Shaping a minibinder for a septum formation-related domain

A tyrosine on an accessible strand marks this site on the target, a septum formation-related domain-containing protein from Acidimicrobiia. Nearby lie a helix and an acidic loop. The binder is a 93-residue miniprotein. All structures and binding outcomes here are computed, not measured.

Target sequence: MKFAVVALCALLGITGCTTDRSASFGDQSVRDSSGRITSGGKVGVLRLMPGDCFILGADEIEVVDGVPCEDDHNAEVFSIFELASTDWPGSRAVAQVAEKGCVDRFRGATGHAFDPVHVAITGYAPSEQSWGDDRKVLCVVTTHDLGSVRGRVTK

Starting binder: EDREDREDREDDGLVTIESRNGRTVITLRRGVSPEDFDRAMERFRRRNPDPPGFLFVQFEDFPLKPLIFFRKNDFRLARRLIRRLLRRLLRRR

A model of the two together, with the target as the first chain:
Amino acid sequence: MKFAVVALCALLGITGCTTDRSASFGDQSVRDSSGRITSGGKVGVLRLMPGDCFILGADEIEVVDGVPCEDDHNAEVFSIFELASTDWPGSRAVAQVAEKGCVDRFRGATGHAFDPVHVAITGYAPSEQSWGDDRKVLCVVTTHDLGSVRGRVTK
Amino acid sequence: EDREDREDREDDGLVTIESRNGRTVITLRRGVSPEDFDRAMERFRRRNPDPPGFLFVQFEDFPLKPLIFFRKNDFRLARRLIRRLLRRLLRRR
């Protein structure tokens, strides 16, 4: 009774993954009526929106500092799209679709061809564990060295 | 008719690196340190000194969203980000 059922399920199931700044973190930024960040704050990556500017490479990668694009930042979300497969397609397949999807969407989102000399593309992808709840790919453009820029690349 | 897809695999129990024709998947398990990651990456990079394609980093034992890096030269970016994450996770133990 007390040994196996309640404690093991609670500890091993949902609560066994204790993360203070998990992908389920909320959004502490201030946004205007169009959804643009006007005052910076911590944003869980699942709450990022296309056109959001943020600082990547601080202490964690799953919760970021969202900032107005007019302020110093090193990363911008340029596209978000959802993978369509019902079943987990495997990490290699997800990676391939995410790569193609982000590269293919860069010109439409920014009005410019992707130039890997001047910018890097990175992103966040679904995991097998999240497939039931999260199938989104976040496409992010960054500086190669995480150096700061101002302004946005999205239209 | 020609060669099959190039494959390479590194697996030291905490870090698995699987590569096929420029697409590399790294799996990180609970307990991995930044130094474990560096050693596995260094061994992989020695065998693959100029890997094409992209890098996909996933986490087997905790619910972190996988990271994608779309060019081989972004290994430095990936290393910087993943090492910082791993240091943070070790401090929480």
């Amino acid at each position: 009774m007390k040994f196996a059922v309640v404690a093991l399920c609670a500890l091993l199931g949902i609560t066994g993954c204790t993360t203070d700044r998990s992908a389920s973190f909320g959004d502490q930024s201030v946004r205007d009526s169009s959804g643009r960040i006007t005052s910076g704050g911590k944003v869980g990556v699942l709450r990022l929106m296309p056109g959001d500017c943020f600082i990547l490479g601080a202490d964690e990668i799953e919760v970021v500092d969202g900032v107005p694009c007019e302020d110093d930042h090193n990363a911008e979300v340029f596209s978000i799209f959802e993978l369509a497969s019902t079943d987990w397609p495997g990490s290699r397949a997800v990676a391939q679709v995410a790569e193609k999807g982000c590269v293919d969407r860069f010109r439409g989102a920014t009005g410019h061809a992707f130039d890997p000399v001047h910018v890097a593309i990175t992103g966040y992808a679904p995991s097998e564990q999240s497939w039931g709840d999260d199938r989104k790919v976040l496409c992010v453009v960054t500086t190669h060295d995480l150096g700061s820029v101002r302004g946005r690349v999205t239209k | 008719e020609d060669r099959e897809d190039r494959e390479d695999r590194e697996d030291d129990g905490l870090v698995t690196i699987e590569s096929r024709n420029g697409r590399t998947v790294i799996t990180l398990r609970r307990g991995v340190s930044p130094e474990d990651f560096d050693r596995a990456m260094e061994r992989f990079r020695r065998r693959n000194p100029d890997p094409p394609g992209f890098l996909f980093v996933q986490f087997e034992d905790f619910p972190l969203k996988p990271l994608i890096f779309f060019r081989k030269n972004d290994f430095r970016l990936a290393r910087r980000l993943i090492r910082r994450l791993l240091r943070r996770l070790l401090r929480r133990r």

At the start, binder Pro66, Ile68 and Phe70 make backbone hydrogen bonds along the target segment that carries the tyrosine, Tyr124. Binder Phe54 and Phe56 rest on the target helix around Ala95, while the binder's last helix meets the target loop around Ile61. Each candidate mutates the baseline, meaning the best binder so far, and is compared with it.

Is Pro66Phe tolerated without loss of affinity?

Prediction: Yes, with affinity about unchanged. The proline touches target Ala125, Pro126 and Ser127 and bonds to the Ala125 backbone. In a shifted pose, phenylalanine instead meets target Ser22, Glu62 and Tyr124, which may be an even trade. The baseline stays.

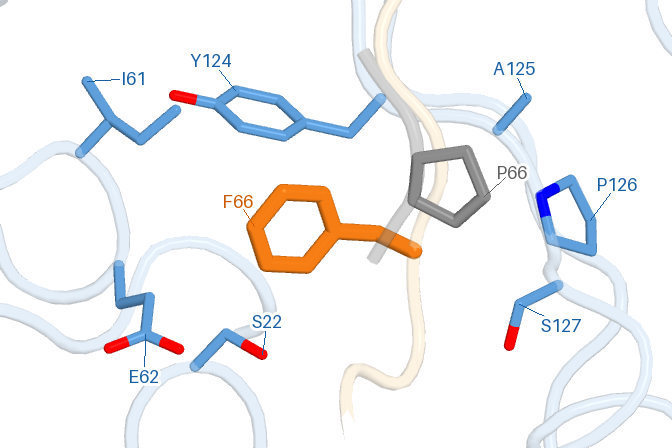
Pro66Phe, with the old side chain gray, the new one orange and target residues, including Glu62, Tyr124 and Ala125, blue. These views use one predicted model apiece and draw its polar contacts as dashes; the discussion ignores those that don't recur across predictions.

Does Leu67Glu give the target a stronger partner than the baseline?

Prediction: No, a weaker one. Leucine lies against target Ile61 and Tyr124, whereas glutamate only grazes Tyr124 and Ala125. The binder moves, and its Arg23 loses a salt bridge to target Glu99. Giving up hydrophobic packing for little in return probably explains the drop, and leucine is kept.

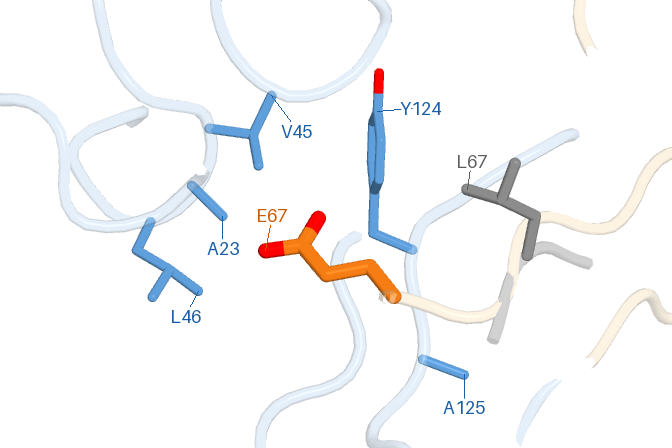
Leu67Glu near target Tyr124 and Ala125, with the old binder overlaid on the new pose.

Does Leu67Asp weaken binding?

Prediction: No, binding looks unaffected. Aspartate also gives up leucine's packing, but the binder resettles so that this residue bonds to the backbone of target Ala125 and touches Ser127. Binder Pro66 and Ile68 now cover target Tyr124, which may compensate. The baseline is unchanged.

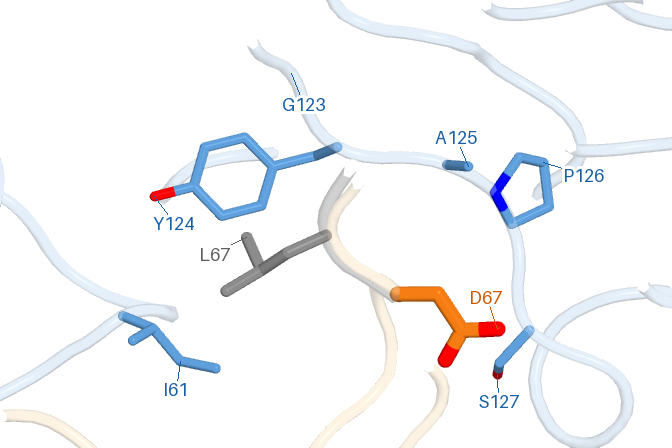
Leu67Asp with target Ile61, Tyr124, Ala125 and Ser127.

Is Val25Thr with Leu64Ile likely to hurt the interaction?

Prediction: Yes, it likely hurts a great deal. Threonine loses valine's faint contact with target Ser91 and Arg92, and binder position 64 moves from target Glu62 to Ile61. The pose changes, and binder Phe56 leaves target Val94 and Ala125. That wider disturbance may be the cost, though neither mutation can be singled out. Both are dropped.

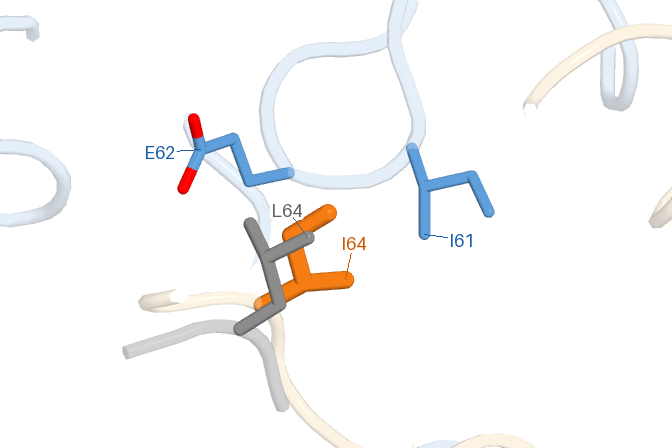
Leu64Ile with target Ile61 and Glu62.

Is it true that Leu81Phe with Arg92Asn would leave binding unaffected?

Prediction: No, binding would drop. Phenylalanine presses on target Leu56 and Gly57, where leucine made only glancing contacts, and binder position 92 has no lasting contact either way. The binder shifts, and its Phe56 and Ile68 lose some packing. The larger ring may displace it, but the pair leaves this uncertain. Neither mutation is kept.

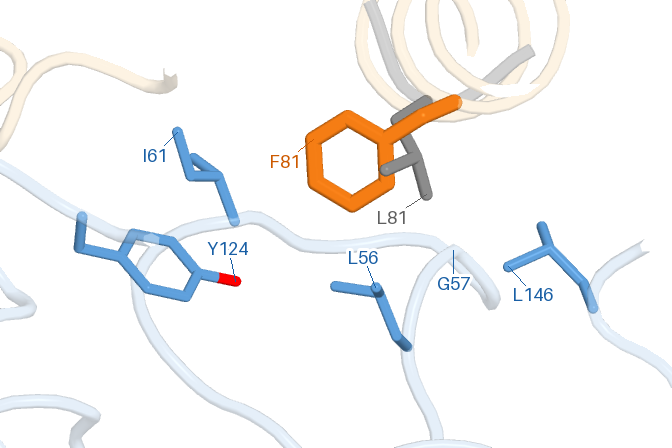
Leu81Phe with target Leu56, Gly57 and Ile61.

Is binding diminished in the Arg92Met variant?

Prediction: No, it is enhanced. Neither arginine nor methionine holds a stable target contact from this spot at the end of the binder's last helix, so direct contacts do not explain the gain. The effect may be indirect, since binder Arg91 gains a salt bridge to target Asp59 and binder Pro63 reaches target Thr19. Arg92Met enters the baseline.

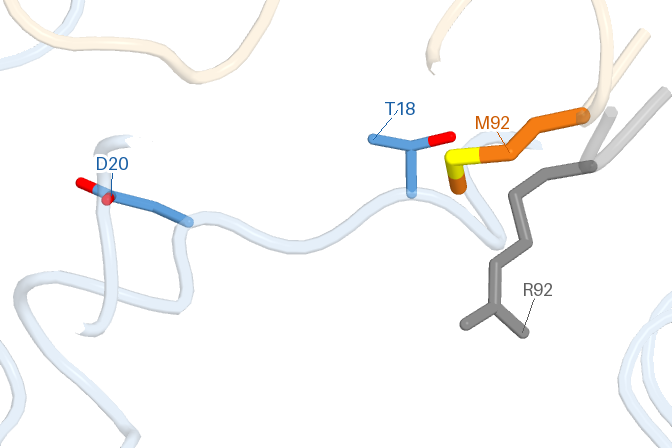
Arg92Met with target Thr18 and Asp20.

Is Arg23Gln with Leu77Tyr tolerated without loss of affinity?

Prediction: No, much affinity is lost. Glutamine hydrogen-bonds to target Gln96 but lacks arginine's salt bridge to Glu99. Tyrosine keeps leucine's contact with target Leu146, adding Ala120 and a hydrogen bond to Thr142, while binder Phe70 leaves target Val103. The new bonds apparently cannot repay the losses, and the pair is discarded.

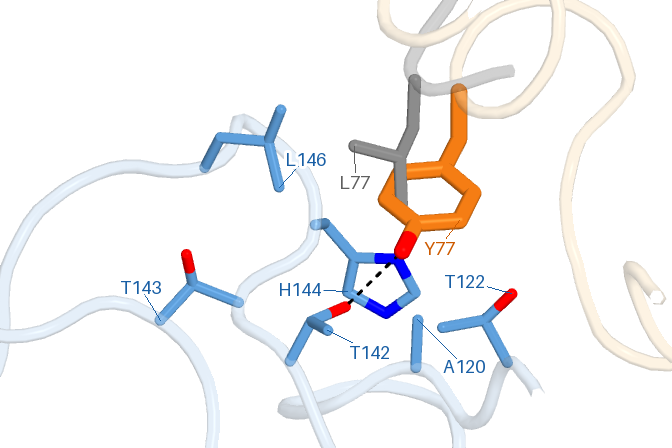
Leu77Tyr with target Ala120, Thr142 and Leu146.

Does Phe54Tyr with Phe69His give the target a stronger partner?

Prediction: No, a far weaker one. In the baseline, binder Phe54 rests on target Ala95 and Glu99, and binder Phe69 on target Thr122. Both strand positions become more polar, which may suit that packing poorly. The candidate cannot be placed reliably, so its contacts are unknown. The baseline stands.

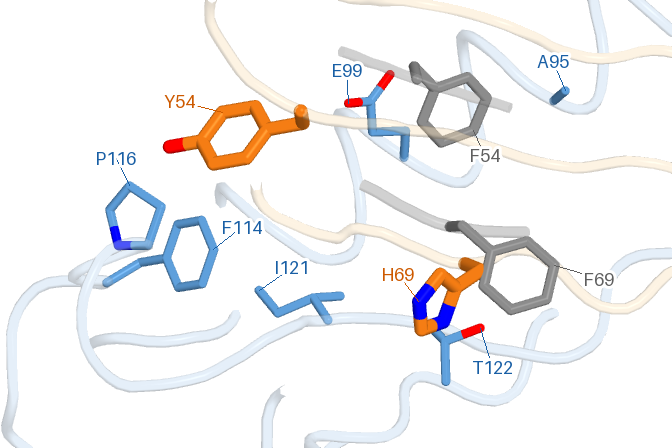
Phe54Tyr and Phe69His with target Ala95, Glu99 and Thr122.

Does Glu18Arg with Leu77Met weaken binding?

Prediction: Yes, sharply. The glutamate, on a binder strand, only brushes target Arg92, and its replacement brings two positive charges together. Methionine keeps leucine's contact with target Leu146, while binder Phe70 and Arg91 lose target Val103 and Asp59, respectively. Repulsion is a plausible cause, though it is not isolated. Neither mutation carries forward.

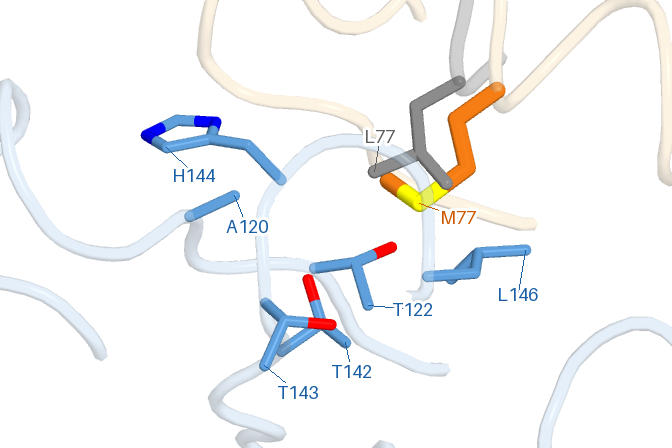
Leu77Met with target Ala120, Thr142 and Leu146.

Is Phe54Tyr with Arg91Glu likely to hurt the interaction?

Prediction: Yes, it likely hurts badly. Tyrosine still touches target Glu99 but no longer Ala95. Glutamate cannot keep arginine's salt bridge to target Asp59, and the bridge from binder Arg23 to target Glu99 also disappears. Either the added hydroxyl or the reversed charge could be responsible. The baseline stays.

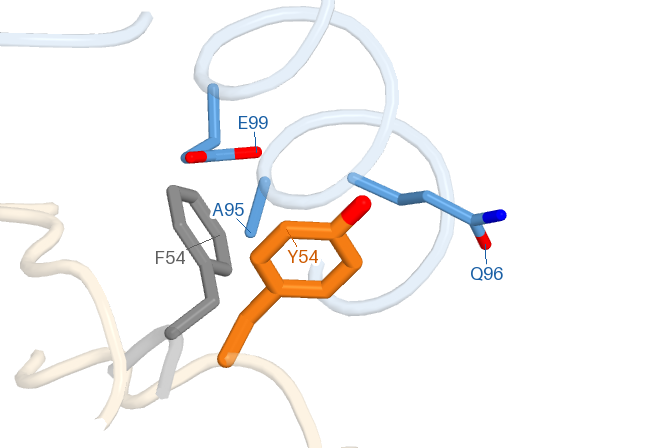
Phe54Tyr with target Ala95, Gln96 and Glu99.

Is it true that Lys65Pro with Asp74Pro would leave binding unaffected?

Prediction: No, binding would rise. The lysine touches target Leu46 and Tyr124, bonds to the Ala125 and Lys136 backbones and pairs with Asp134. Proline in this binder loop simply sits against target Glu62 and Tyr124. Binder position 74, early in the last helix, loses a faint contact with target His144.

Elsewhere, binder Phe59 gains target Ile61, and binder Phe70 trades packing against target Cys102 and Ile121 for Phe114. Proline restricts the backbone, so one or both mutations may steady the bound shape. Both join the baseline.

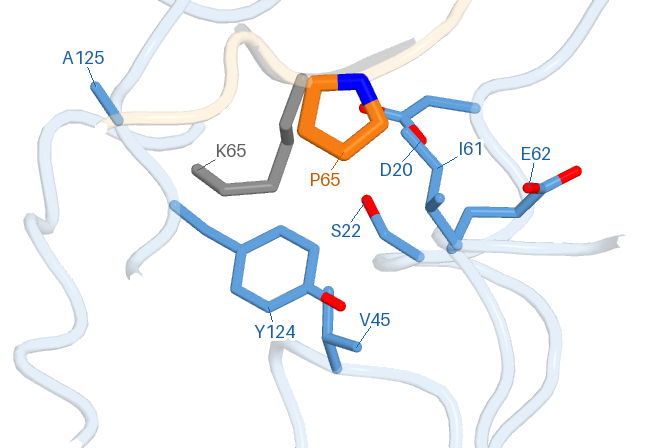
Lys65Pro with target Glu62, Tyr124 and Ala125.

Is binding diminished in the Leu85Tyr variant?

Prediction: No, it is about the same. From the binder's last helix, tyrosine keeps leucine's contact with target Ile61 and extends to Glu62. Binder Phe59 and Pro65 lose their respective contacts with those two residues, so the ring seems merely to redistribute packing. It is not adopted.

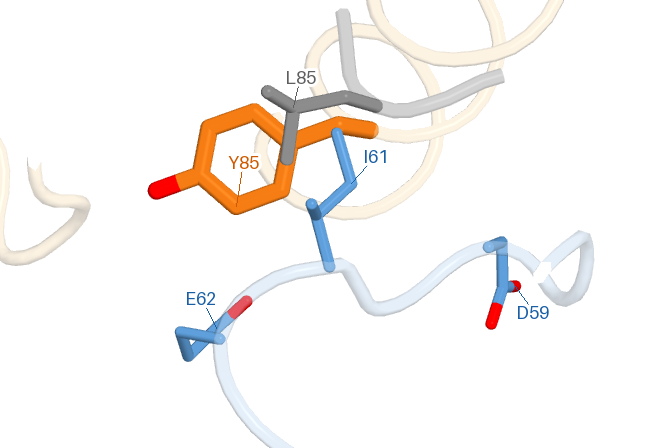
Leu85Tyr with target Asp59, Ile61 and Glu62.

Is Leu67Ile tolerated without loss of affinity?

Prediction: Yes, with affinity essentially unchanged. Isoleucine stays on target Ile61 and exchanges Tyr124 for Thr122, while binder Ile68 loses target Ala98. A branched hydrophobic side chain suits a strand and probably does much the same job. The baseline keeps leucine.

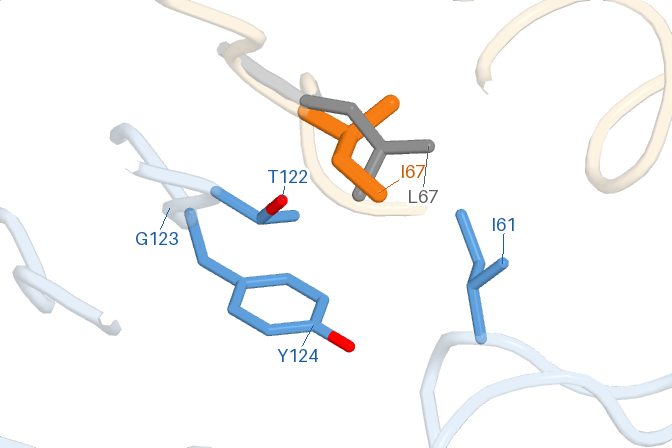
Leu67Ile with target Ile61, Thr122 and Tyr124.

Does Gln58Asp with Pro66Phe give the target a stronger partner?

Prediction: No, a much weaker one. On its binder strand, aspartate retains glutamine's hydrogen bond to target Ser91. Phenylalanine again abandons the backbone bond to target Ala125 for contacts with Glu62 and Tyr124, and binder Arg20 and Arg23 lose hydrogen bonds to target Arg92. Pro66Phe alone is neutral in the starting binder, so the damage may come from the aspartate, the combination or the newer baseline. The pair is dropped.

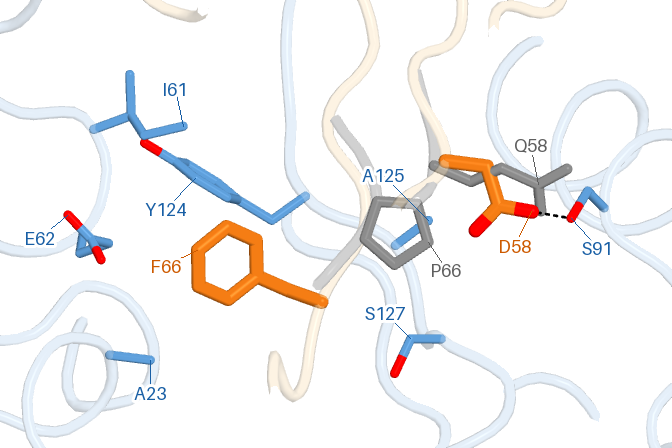
Gln58Asp and Pro66Phe near target Ser91, Tyr124 and Ala125, with the old binder overlaid on the new pose.

Does Arg23Glu with Phe54Arg weaken binding?

Prediction: Yes, it does. The salt bridge to target Glu99 passes from binder position 23 to 54, where arginine also touches target Ala95 and Gln96. The new glutamate hydrogen-bonds to target Gln96, but binder Ile68 and Phe70 lose target Ala98 and Val103. Moving the bridge apparently costs hydrophobic packing. The baseline stands.

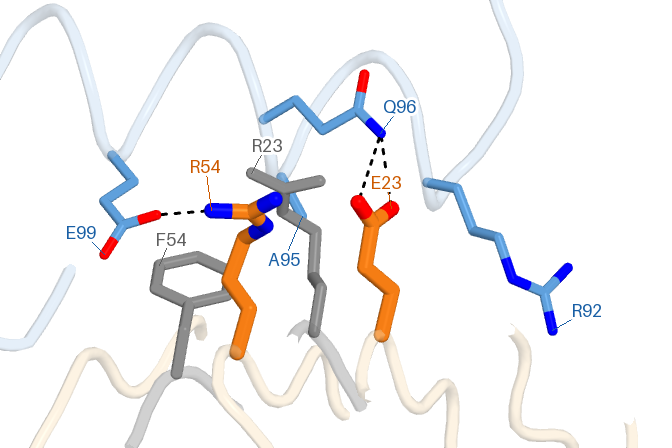
Arg23Glu and Phe54Arg with target Ala95, Gln96 and Glu99.

Is Arg91Tyr likely to hurt the interaction?

Prediction: No, it probably stays the same. Tyrosine gives up the salt bridge to target Asp59 and finds no lasting partner. That bridge therefore looks dispensable, and its loss alone is unlikely to explain the result for Phe54Tyr with Arg91Glu. Arginine remains in the baseline.

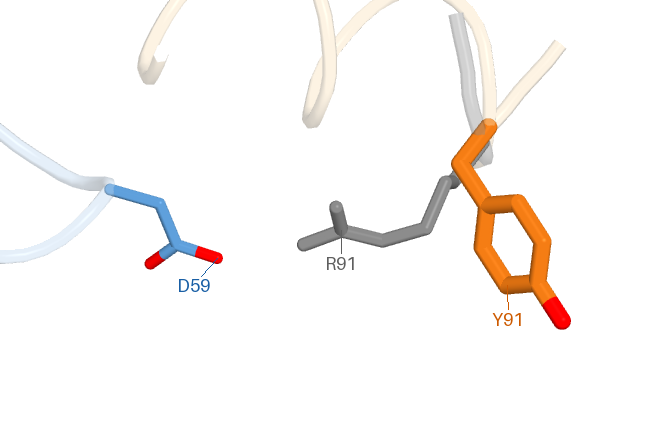
Arg91Tyr with target Asp59.

Is it true that Arg76Leu would leave binding unaffected?

Prediction: Yes, essentially unaffected. Arginine pairs with target Asp145 from the binder's last helix, while leucine makes no persistent contact. Water competes for charged groups, which may be why this bridge counts for little. The mutation is not carried forward.

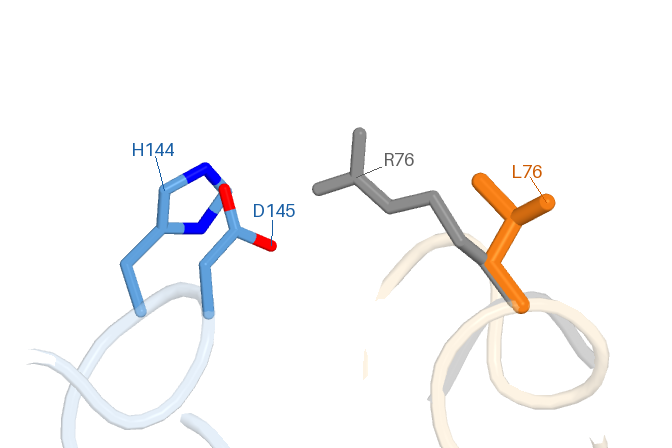
Arg76Leu with target His144 and Asp145.

Is binding diminished in the Pro63Glu variant?

Prediction: No, it holds about level. Proline in this binder loop leans on target Asp20, whereas glutamate only skims Thr18, Thr19 and Asp20. This contact seems to contribute little, and the baseline is unchanged.

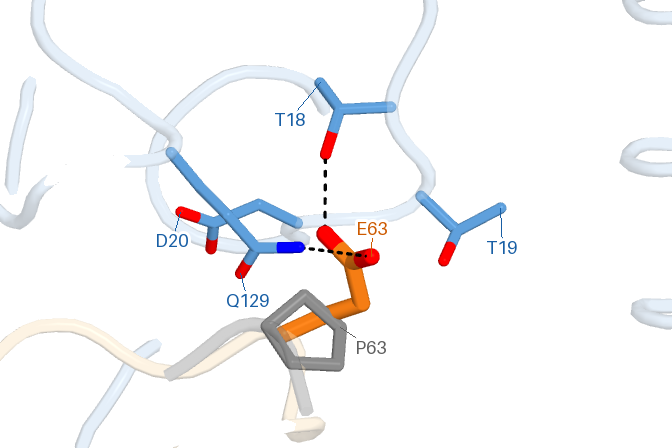
Pro63Glu with target Thr18, Thr19 and Asp20.

The best design overall carries Lys65Pro, Asp74Pro and Arg92Met. It is predicted to be a far better binder than the starting design, and its interface is modelled with confidence.

Final binder: EDREDREDREDDGLVTIESRNGRTVITLRRGVSPEDFDRAMERFRRRNPDPPGFLFVQFEDFPLPPLIFFRKNPFRLARRLIRRLLRRLLRMR

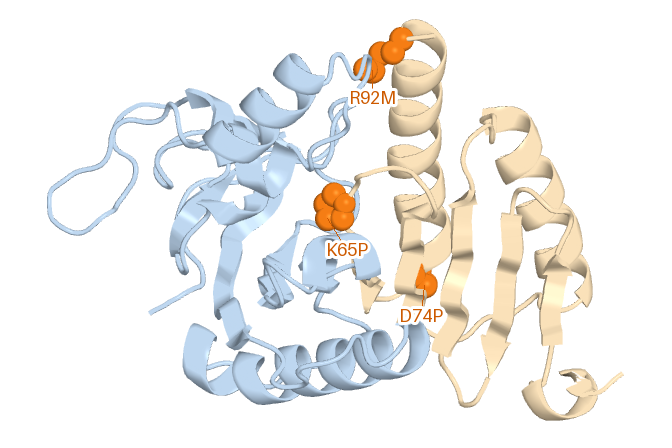
The whole final complex, with the target pale blue, the binder pale orange and the side chains that differ from the start as orange spheres.

The predictions favor a binder that pairs with the target's strand, using backbone bonds from positions 66, 68 and 70 to target Ala125, Gly123 and Ile121. Leucine or isoleucine at binder position 67 covers target Ile61. Glutamate there is disfavored, and aspartate breaks even in a shifted pose. Prolines at binder positions 65 and 74 are favored as a pair, as is methionine at 92, although only Pro65 steadily touches the target.

Against the target helix, the predictions favor keeping binder Phe54 and Phe56 on target Ala95, binder Gln58 on target Ser91 and binder Arg23 opposite target Glu99, with leucines at binder positions 64, 77 and 81 against the target's loops. They caution against polar replacements for binder Phe54 and Phe69, and against more positive charge near target Arg92. These preferences are less certain because they rest on modelled contacts and paired mutations. The salt bridges from binder positions 76 and 91 each appear optional, and new contacts seem not to pay when they loosen the hydrophobic packing against the target's helix.